The target here is the large ribosomal subunit protein uL24 from Bacillota, which binds ribosomal RNA, and the binder is a nanobody. The site poses a mixed chemical problem. Its strands offer a greasy patch, Val13 and Ile74, beside the acid Glu11 and the basic or polar Arg22, His23 and Lys25. Its loops add Cys75 to Pro81, with Asn79 central, and then His100 and Arg103. A binder has to cover the greasy surface while satisfying the charges and polar groups around it.

Target sequence: MAVLHYKKGDEVVVLSGKDKGRHGKIQKVLPKDNAVVIEGINLAKKHAKPTKANPQGGVIDKSLPMDISKVMVICSGCNKPTRIRRDRAVDGALVRICRHCGRTLD

Starting nanobody sequence: QVQLVESGGGLVQAGGSLRLSCAASGITFSKYWMAWYRQDPGKQRALVARISNSGSISYDDSVKGRFTISRDNAKNTVHLQMNSLKPEDTAVYYCNAVNMKSLASYWGQGTQVTVSS

The two are predicted to dock like this:
């Protein structure tokens, strides 16, 4: 599944929708939903009950899942959005490769 | 025709601060994503900070809380405020510009930052 090419911490750019052109780091990968959650992206209002960690409760912003078809990883080496190519490193581990500059994304 | 010119580098003691500037010409600056990279001798360039054309920012974990990237579209400049500098921040710093639509990409010639202990 293509969603398995994405990892927590990847920097991605949003390709479409209300957040088009924004970027952020993946907070969570949701393989079953073919989606990712991106910090500060696809925000919606949510009612939160008071807790010790959030004693105020009330209405907060929450980043909702976004289908992976709407995002693309930004290569840390060349600063370009890229489709991911998987390959094997010298030690046999699977690595992710930028299609533009060939740098590993890991 | 396109030029990215870095300035503001130099020698500074650990714990000190420097402010890097990058002046861009020959591009429609407001349409470009800007970034700062740094490079140690013999190593690949590493991302330090990125700022999109809409102002969204990301930092490498090693510089979060110490470095601040900003842009001034009226003056066609991008800046890197570097505080609490460490010897491991010693590197040549490069300005990068990328148009996310055309993928046109440009690099400056770099400015040396040296942090002494």
């Amino acid at each position: 599944m293509a969603v398995l090419h994405y990892k927590k911490g990847d920097e991605v750019v949003v390709l479409s929708g209300k957040d088009k052109g924004r970027h952020g780091k993946i907070q969570k990968v949701l393989p079953k939903d073919n989606a990712v959650v991106i910090e500060g992206i696809n925000l919606a209002k949510k009612h939160a009950k008071p807790t010790k960690a959030n004693p105020q409760g009330g209405v907060i912003d929450k980043s909702l899942p976004m289908d992976i078809s709407k995002v693309m990883v930004i290569c840390s080496g060349c600063n370009k959005p890229t489709r991911i190519r998987r390959d094997r490193a010298v030690d046999g581990a699977l690595v992710r490769i930028c299609r533009h500059c060939g740098r590993t994304l890991d | 025709q396109v030029q990215l010119v870095e300035s503001g580098g130099g020698l500074v003691q650990a714990g000190g601060s420097l402010r890097l500037s990058c002046a861009a010409s020959g591009i429609t600056f407001s349409k470009y994503w800007m970034a700062w990279y740094r490079q140690d001798p013999g190593k690949q360039r590493a991302l330090v900070a990125r700022i999109s054309n809409s102002g969204s920012i990301s930092y490498d974990d090693s510089v979060k809380g110490r470095f601040t990237i900003s842009r001034d579209n009226a003056k066609n400049t991008v800046h890197l405020q570097m505080n609490s500098l460490k010897p491991e921040d010693t590197a040549v710093y490069y300005c990068n510009a990328v148009n996310m639509k055309s993928l046109a990409s440009y690099w400056g010639q770099g400015t040396q930052v040296t942090v002494s202990s």

Everything said here about structure or binding is the output of a predictive model; none of it has been measured at the bench, and whether any of these designs really binds is unknown.

In the starting model, the binder's CDR1 residue Trp33 packs on target residues Val13, His23 and Ile74. CDR2 supplies Arg50, near His23, Ile74 and Asn79, while the backbones of Ser56 and Tyr59 hydrogen-bond to His23 and Lys25. In CDR3, Asn96 hydrogen-bonds to Asn79, Val98 packs on Asn79, and Met100 and Leu103 pack on Pro81. Framework residue Tyr37 also engages the Ser76 to Asn79 loop. This design is the first template; each variant is compared with the current template and replaces it only if predicted to be better.

The first variant is Arg50→Asn + Ile57→Val, both in CDR2. Its predicted affinity, set against the template, comes out behind, so the template stays. Arg50 packs on His23 and Ile74 and hydrogen-bonds to Asn79, whereas Ile57 only grazes His23. The variant's pose is too uncertain to show what replaces those contacts. Losing arginine's length and charge may matter, but the pair does not separate the two edits.

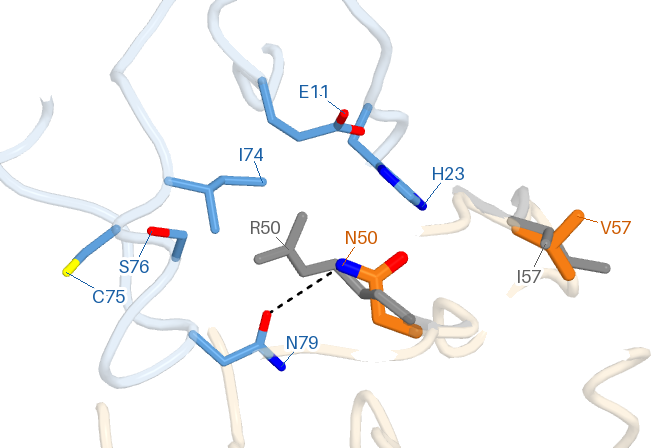
Arg50→Asn + Ile57→Val near target residues Glu11, His23, Ile74 and Asn79, with the old side chains gray, the new ones orange and the target blue. The close-ups each come from a single predicted structure, whose polar contacts are dashed; the text counts only contacts that most of the models share.

Asn99→Asp, in CDR3, adds a negative charge. Predicted binding outlook: likely neutral. Neither side chain makes a steady contact with the target, which fits the lack of change: a charge with no close partner has little to act on. The edit is not carried forward.

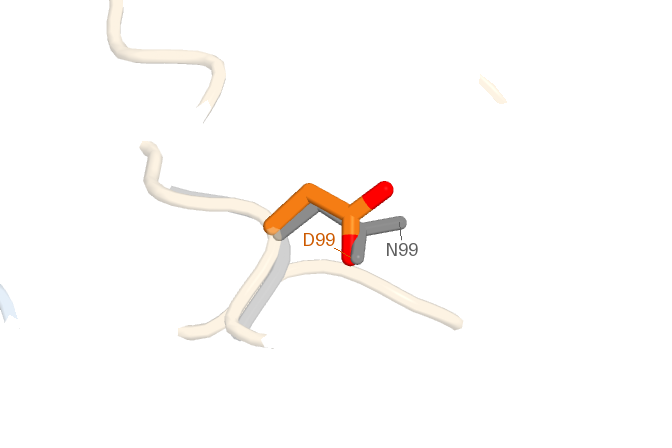
Asn99→Asp in CDR3, with no target residue close enough to be drawn.

Leu103→Phe swaps a branched aliphatic side chain in CDR3 for a larger aromatic one. Set against the template, the variant is predicted to be inferior in binding, and the template is kept. Leu103 packs on the target's Pro81. With Phe103 the model settles on no reliable arrangement, so the new contacts cannot be read; the extra bulk may simply fit poorly beside Pro81.

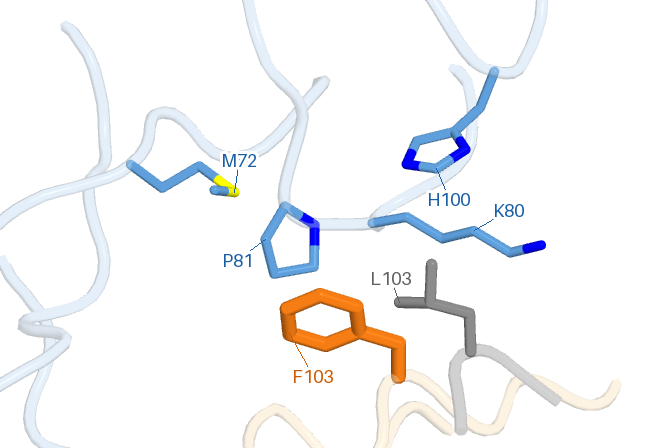
Leu103→Phe beside target residues Met72, Lys80, Pro81 and His100.

Ser52→Gln lengthens a small polar side chain in CDR2. Once this edit is adopted, the binder is predicted to hold the target more loosely, so Ser52 remains. The serine makes only light contact with Gly21 and His23. Gln52 is still polar but much larger, and its placement is uncertain; a plausible reading is that there is little spare room here.

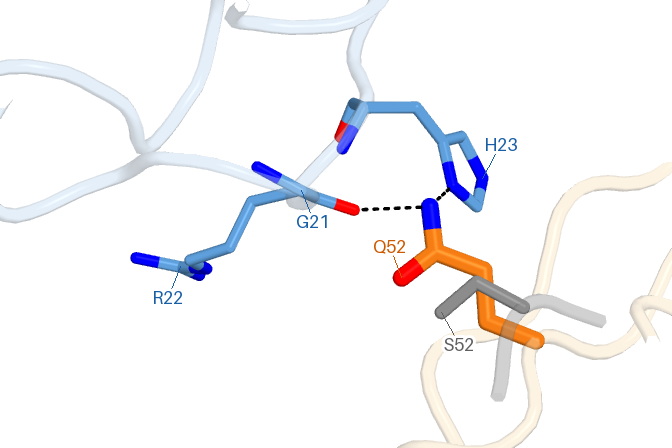
Ser52→Gln near target residues Gly21, Arg22 and His23.

Arg50→Ser returns to position 50, this time alone. The thing to know about this edit is that it weakens the predicted interaction with the target, and the template stands. Arg50 again starts out packed on His23 and Ile74 and hydrogen-bonded to Asn79. Serine is short and uncharged, so it probably cannot span the same ground, though the variant's pose is too unsure to confirm this.

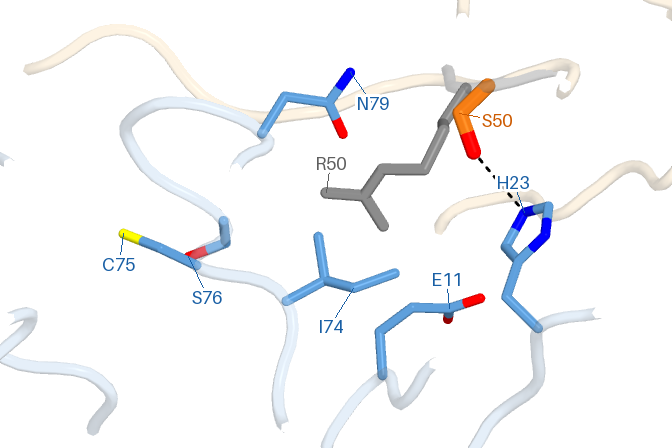
Arg50→Ser near target residues Glu11, His23, Ile74 and Asn79.

Ser58→Asn makes another small CDR2 side chain larger. According to the structural model, it decreases binding to the target, and it is set aside. Ser58 lies lightly against Glu11 and His23. Asparagine keeps the polarity but adds size, which may be what this spot tolerates poorly; no dependable pose is available to test that idea.

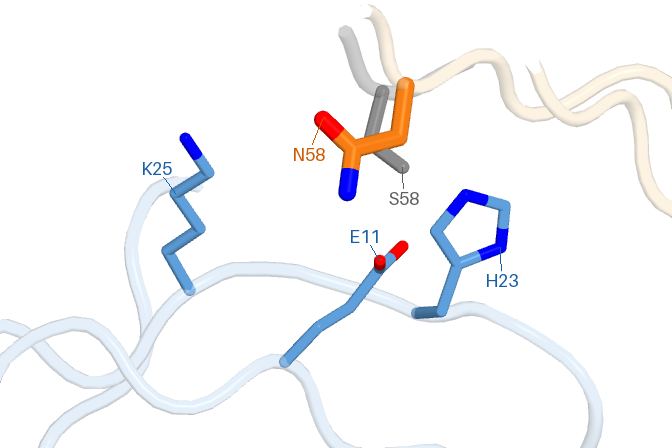
Ser58→Asn near target residues Glu11, His23 and Lys25.

Trp33→Leu replaces a large aromatic side chain in CDR1 with a smaller aliphatic one. The variant's predicted affinity, set against the template, comes out ahead, so Leu33 is carried forward. Trp33 packs on Val13, His23 and Ile74; Leu33 packs on Asn79 instead. Elsewhere, the binder's Val98 now packs on Lys80 and Met100 on Val13. The smaller side chain may let these CDR3 neighbors sit closer to the target.

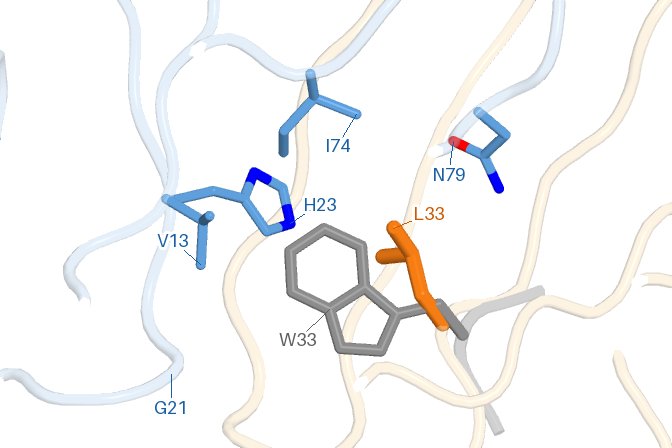
Trp33→Leu near target residues Val13, His23, Ile74 and Asn79.

Arg50→Pro is built on the Leu33 template. Predicted binding outlook: likely negative, and by a large margin, so Arg50 stays. In this template Arg50 packs on His23 and Ile74 and hydrogen-bonds to both Asn79 and the backbone of Cys75. Proline has neither the charge nor the hydrogen-bonding side chain to replace that network, and its rigid ring may also disturb the loop. The model offers no trustworthy pose for it.

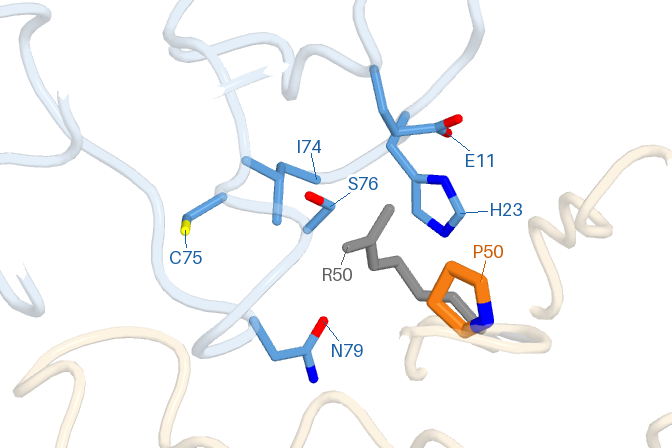
Arg50→Pro, laid onto the earlier design's pose, near target residues Glu11, Ile74, Cys75 and Asn79.

Met34→Thr + Ser54→Ala joins a CDR1 edit to a CDR2 edit. The variant is set against the template, and its binding is predicted to be superior; both edits are carried forward. Position 34 touches Asn79 only lightly before and after. Ala54, however, packs on Gly21 and Arg22, where Ser54 merely brushes them. Ser52 and Ser56 also gain hydrogen bonds to Gly21 and His23, and the backbone of Leu33 gains one to Asn79, while Leu103 loses its packing on Pro81. The contacts point toward Ala54, but the edits are never tested apart.

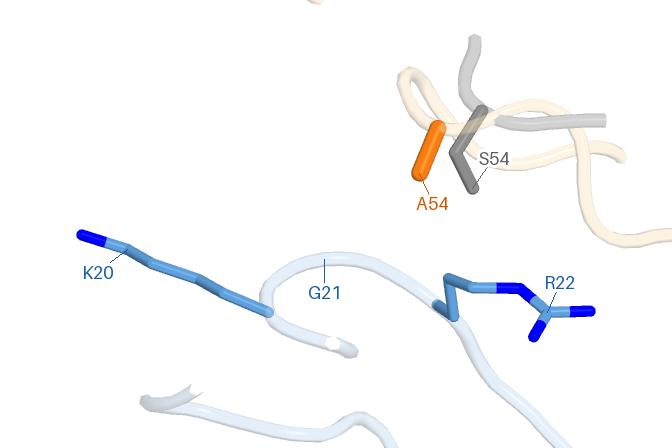
Ser54→Ala, from the variant that also carries Met34→Thr, near target residues Lys20, Gly21 and Arg22.

Ser52→His + Ser105→Glu enlarges a CDR2 side chain and adds an acid in CDR3. Once both are adopted, the binder is predicted to hold the target far more loosely, and neither is kept. Ser52 hydrogen-bonds to the backbone of Gly21; His52 instead meets His100 and Cys101. Glu105 forms a salt bridge with Arg85, where Ser105 only skims Cys78 and Lys80. The whole pose has shifted, so one new salt bridge evidently does not make up for the old interface. Which edit causes the shift is unclear.

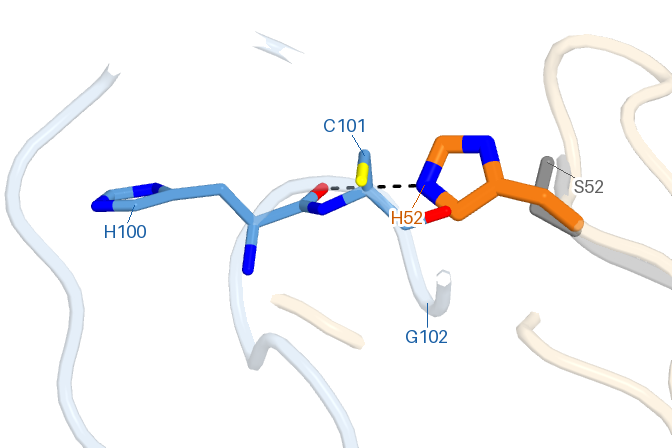
Ser52→His, from the variant that also carries Ser105→Glu, near target residues His100, Cys101 and Gly102, with the old binder laid onto the new pose.

Ser56→Asp puts a negative charge into CDR2. The thing to know about this edit is that it strengthens the predicted interaction with the target, so Asp56 joins the template. Ser56 already packs on Arg22 and His23 and hydrogen-bonds to His23. Asp56 keeps the packing and the bond to the His23 backbone, and adds a salt bridge with Arg22. That pairing of opposite charges is the likely reason. Around it, Arg50 shifts its packing from His23 to Glu11, and Ser52 trades its Gly21 hydrogen bond for packing on His23.

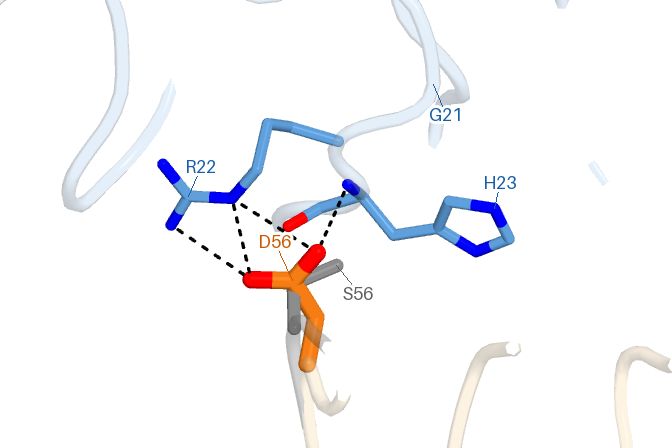
Ser56→Asp near target residues Gly21, Arg22 and His23.

Asn53→Glu tries an acid elsewhere in CDR2. According to the structural model, it leaves binding to the target about the same, and Asn53 is retained. Asn53 grazes Gly21, and Glu53 grazes His23. Unlike Asp56, the new acid gains no salt bridge, which may be why its charge counts for little.

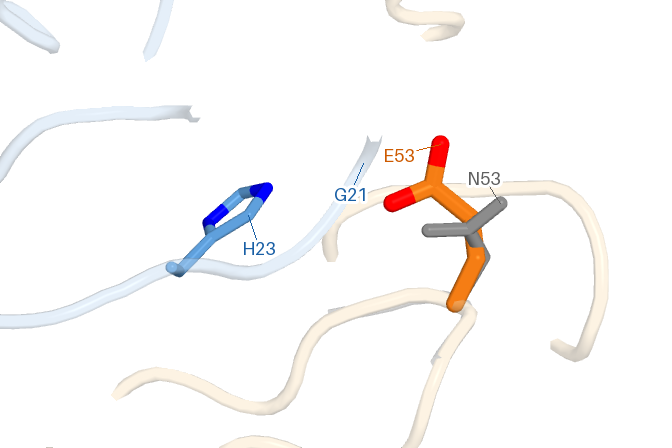
Asn53→Glu near target residues Gly21 and His23.

Phe29→Val + Lys101→Arg pairs a CDR1 edit with a CDR3 edit. The variant's predicted affinity, set against the template, comes out even, and the template does not change. Neither position makes steady contact with the target, with the old residues or the new. The one difference nearby is that the binder's Lys64 now sits close to the like-charged Lys25, with no clear effect on the outcome.

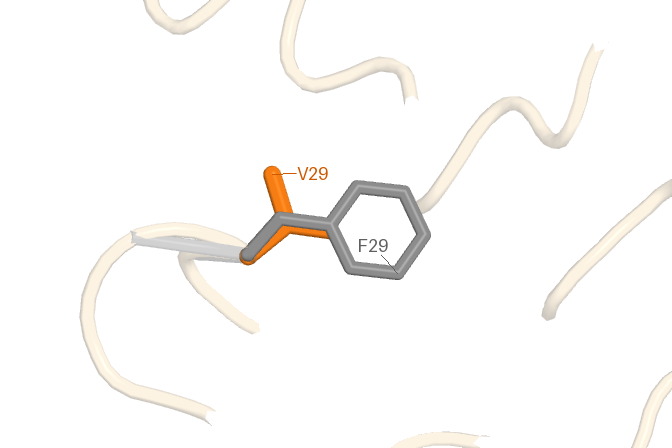
Phe29→Val, from the variant that also carries Lys101→Arg, with no target residue close enough to be drawn.

Phe29→Val is then made alone. Predicted binding outlook: likely neutral, so Phe29 stays. Trimming an aromatic side chain that has no steady target contact removes nothing visible from the interface.

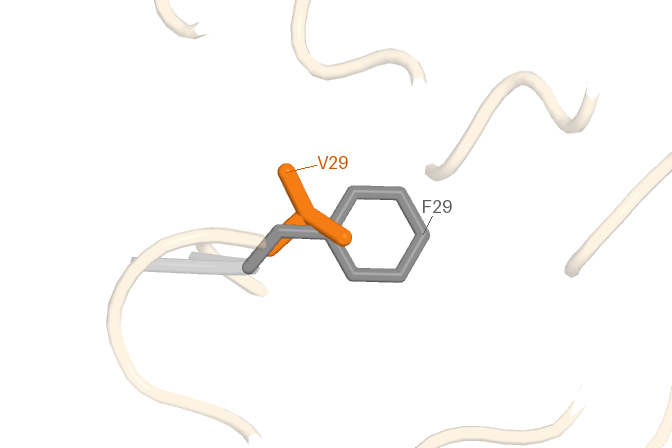
Phe29→Val on its own, with no target residue close enough to be drawn.

Lys101→Arg is the other half of that pair. Set against the template, the variant's predicted binding is indistinguishable, and Lys101 is retained. The positive charge is preserved, and neither side chain has a steady partner on the target.

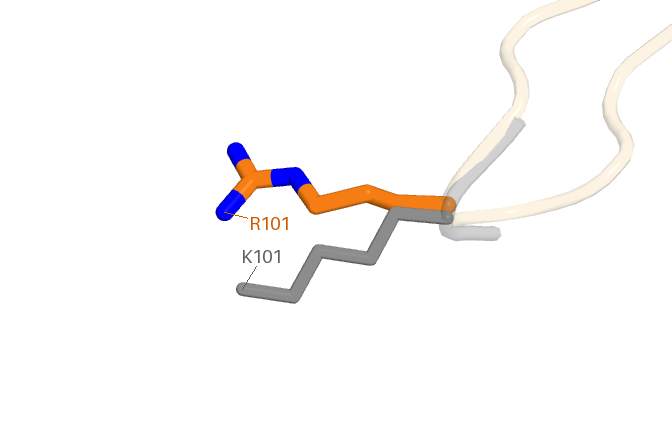
Lys101→Arg on its own, with no target residue close enough to be drawn.

Arg50→Ile puts a greasy, uncharged side chain at position 50. Once it is adopted, the binder is predicted to hold the target far more loosely, and Arg50 remains. In the current template Arg50 forms a salt bridge with Glu11, packs on Glu11 and Ile74, and hydrogen-bonds to Asn79 and the Cys75 backbone. Ile50 can make neither the salt bridge nor the hydrogen bonds, and in a changed pose it packs on Gly102.

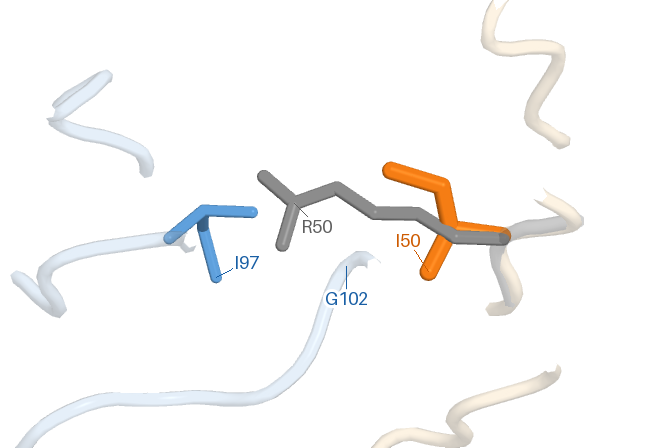
Arg50→Ile near target residues Ile97 and Gly102, with the old binder laid onto the new pose.

Asn96→Ser shortens a polar CDR3 side chain. The thing to know about this edit is that it weakens the predicted interaction with the target, so Asn96 is kept. The contacts do not explain why: Ser96 still hydrogen-bonds to Asn79, and the binder's Trp107 even gains packing on Cys78.

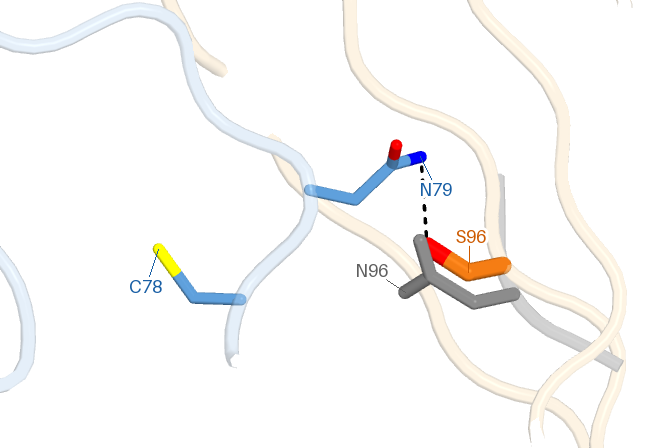
Asn96→Ser near target residues Cys78 and Asn79.

Asp56→Ser + Val98→Asn removes the acid from CDR2 and makes a greasy CDR3 position polar. According to the structural model, the pair greatly decreases binding to the target, and the template is unchanged. Ser56 still packs on Arg22 and His23 but has no salt bridge with Arg22. Asn98 exchanges packing on Asn79 and Lys80 for hydrogen bonds to the backbones of Cys78 and Asn79. Arg50 also loses its salt bridge with Glu11. The earlier Ser56→Asp comparison suggests that losing the acid contributes, but the share due to Asn98 is unknown.

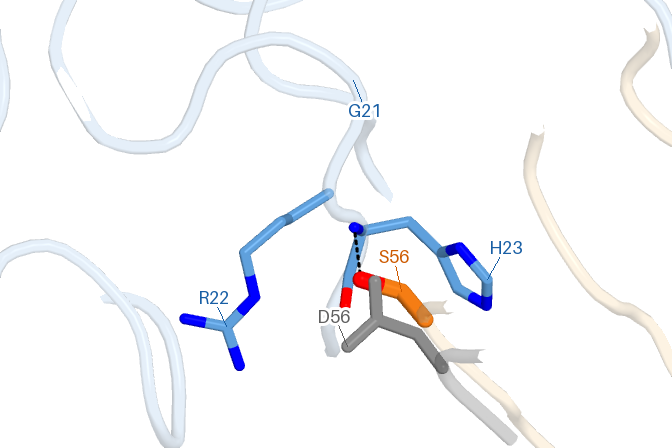
Asp56→Ser, from the variant that also carries Val98→Asn, near target residues Gly21, Arg22 and His23.

The overall best design is therefore the template carrying Trp33→Leu, Met34→Thr, Ser54→Ala and Ser56→Asp. It is predicted to bind far more tightly than the starting nanobody, with a confidently modelled interface.

Final nanobody sequence: QVQLVESGGGLVQAGGSLRLSCAASGITFSKYLTAWYRQDPGKQRALVARISNAGDISYDDSVKGRFTISRDNAKNTVHLQMNSLKPEDTAVYYCNAVNMKSLASYWGQGTQVTVSS

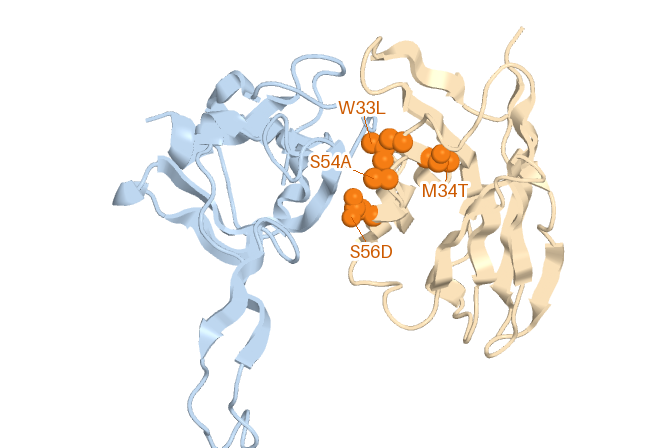
The whole final complex, with the target pale blue, the binder pale orange and the side chains that differ from the start shown as orange spheres.

What this target wants, as far as the predictions go, is charge placed exactly and bulk used sparingly. Position 50 carries the most consistent lesson: they favor arginine, which reaches Glu11, Ile74, Cys75 and Asn79, over serine, proline and isoleucine, and the paired asparagine variant agrees. Position 56 favors aspartate facing Arg22, yet an acid at 53, without such a partner, brings no gain.

Size matters around these charges. Leucine is favored over tryptophan at 33, and leucine over phenylalanine at 103 beside Pro81. Small serines are favored at 52 and 58, although the histidine result at 52 is clouded by its partner edit. Alanine at 54 looks suitable against Gly21 and Arg22, but its benefit is not separated from that of Thr34. Asparagine is favored at 96 for reasons the contacts leave open, and a greasy valine at 98 remains the cautious choice.

The predictions advise against shortening or neutralizing Arg50, crowding the small CDR2 positions, or counting on a new salt bridge that comes with a shifted pose. Edits at 29, 99 and 101, away from steady target contact, are expected to change little.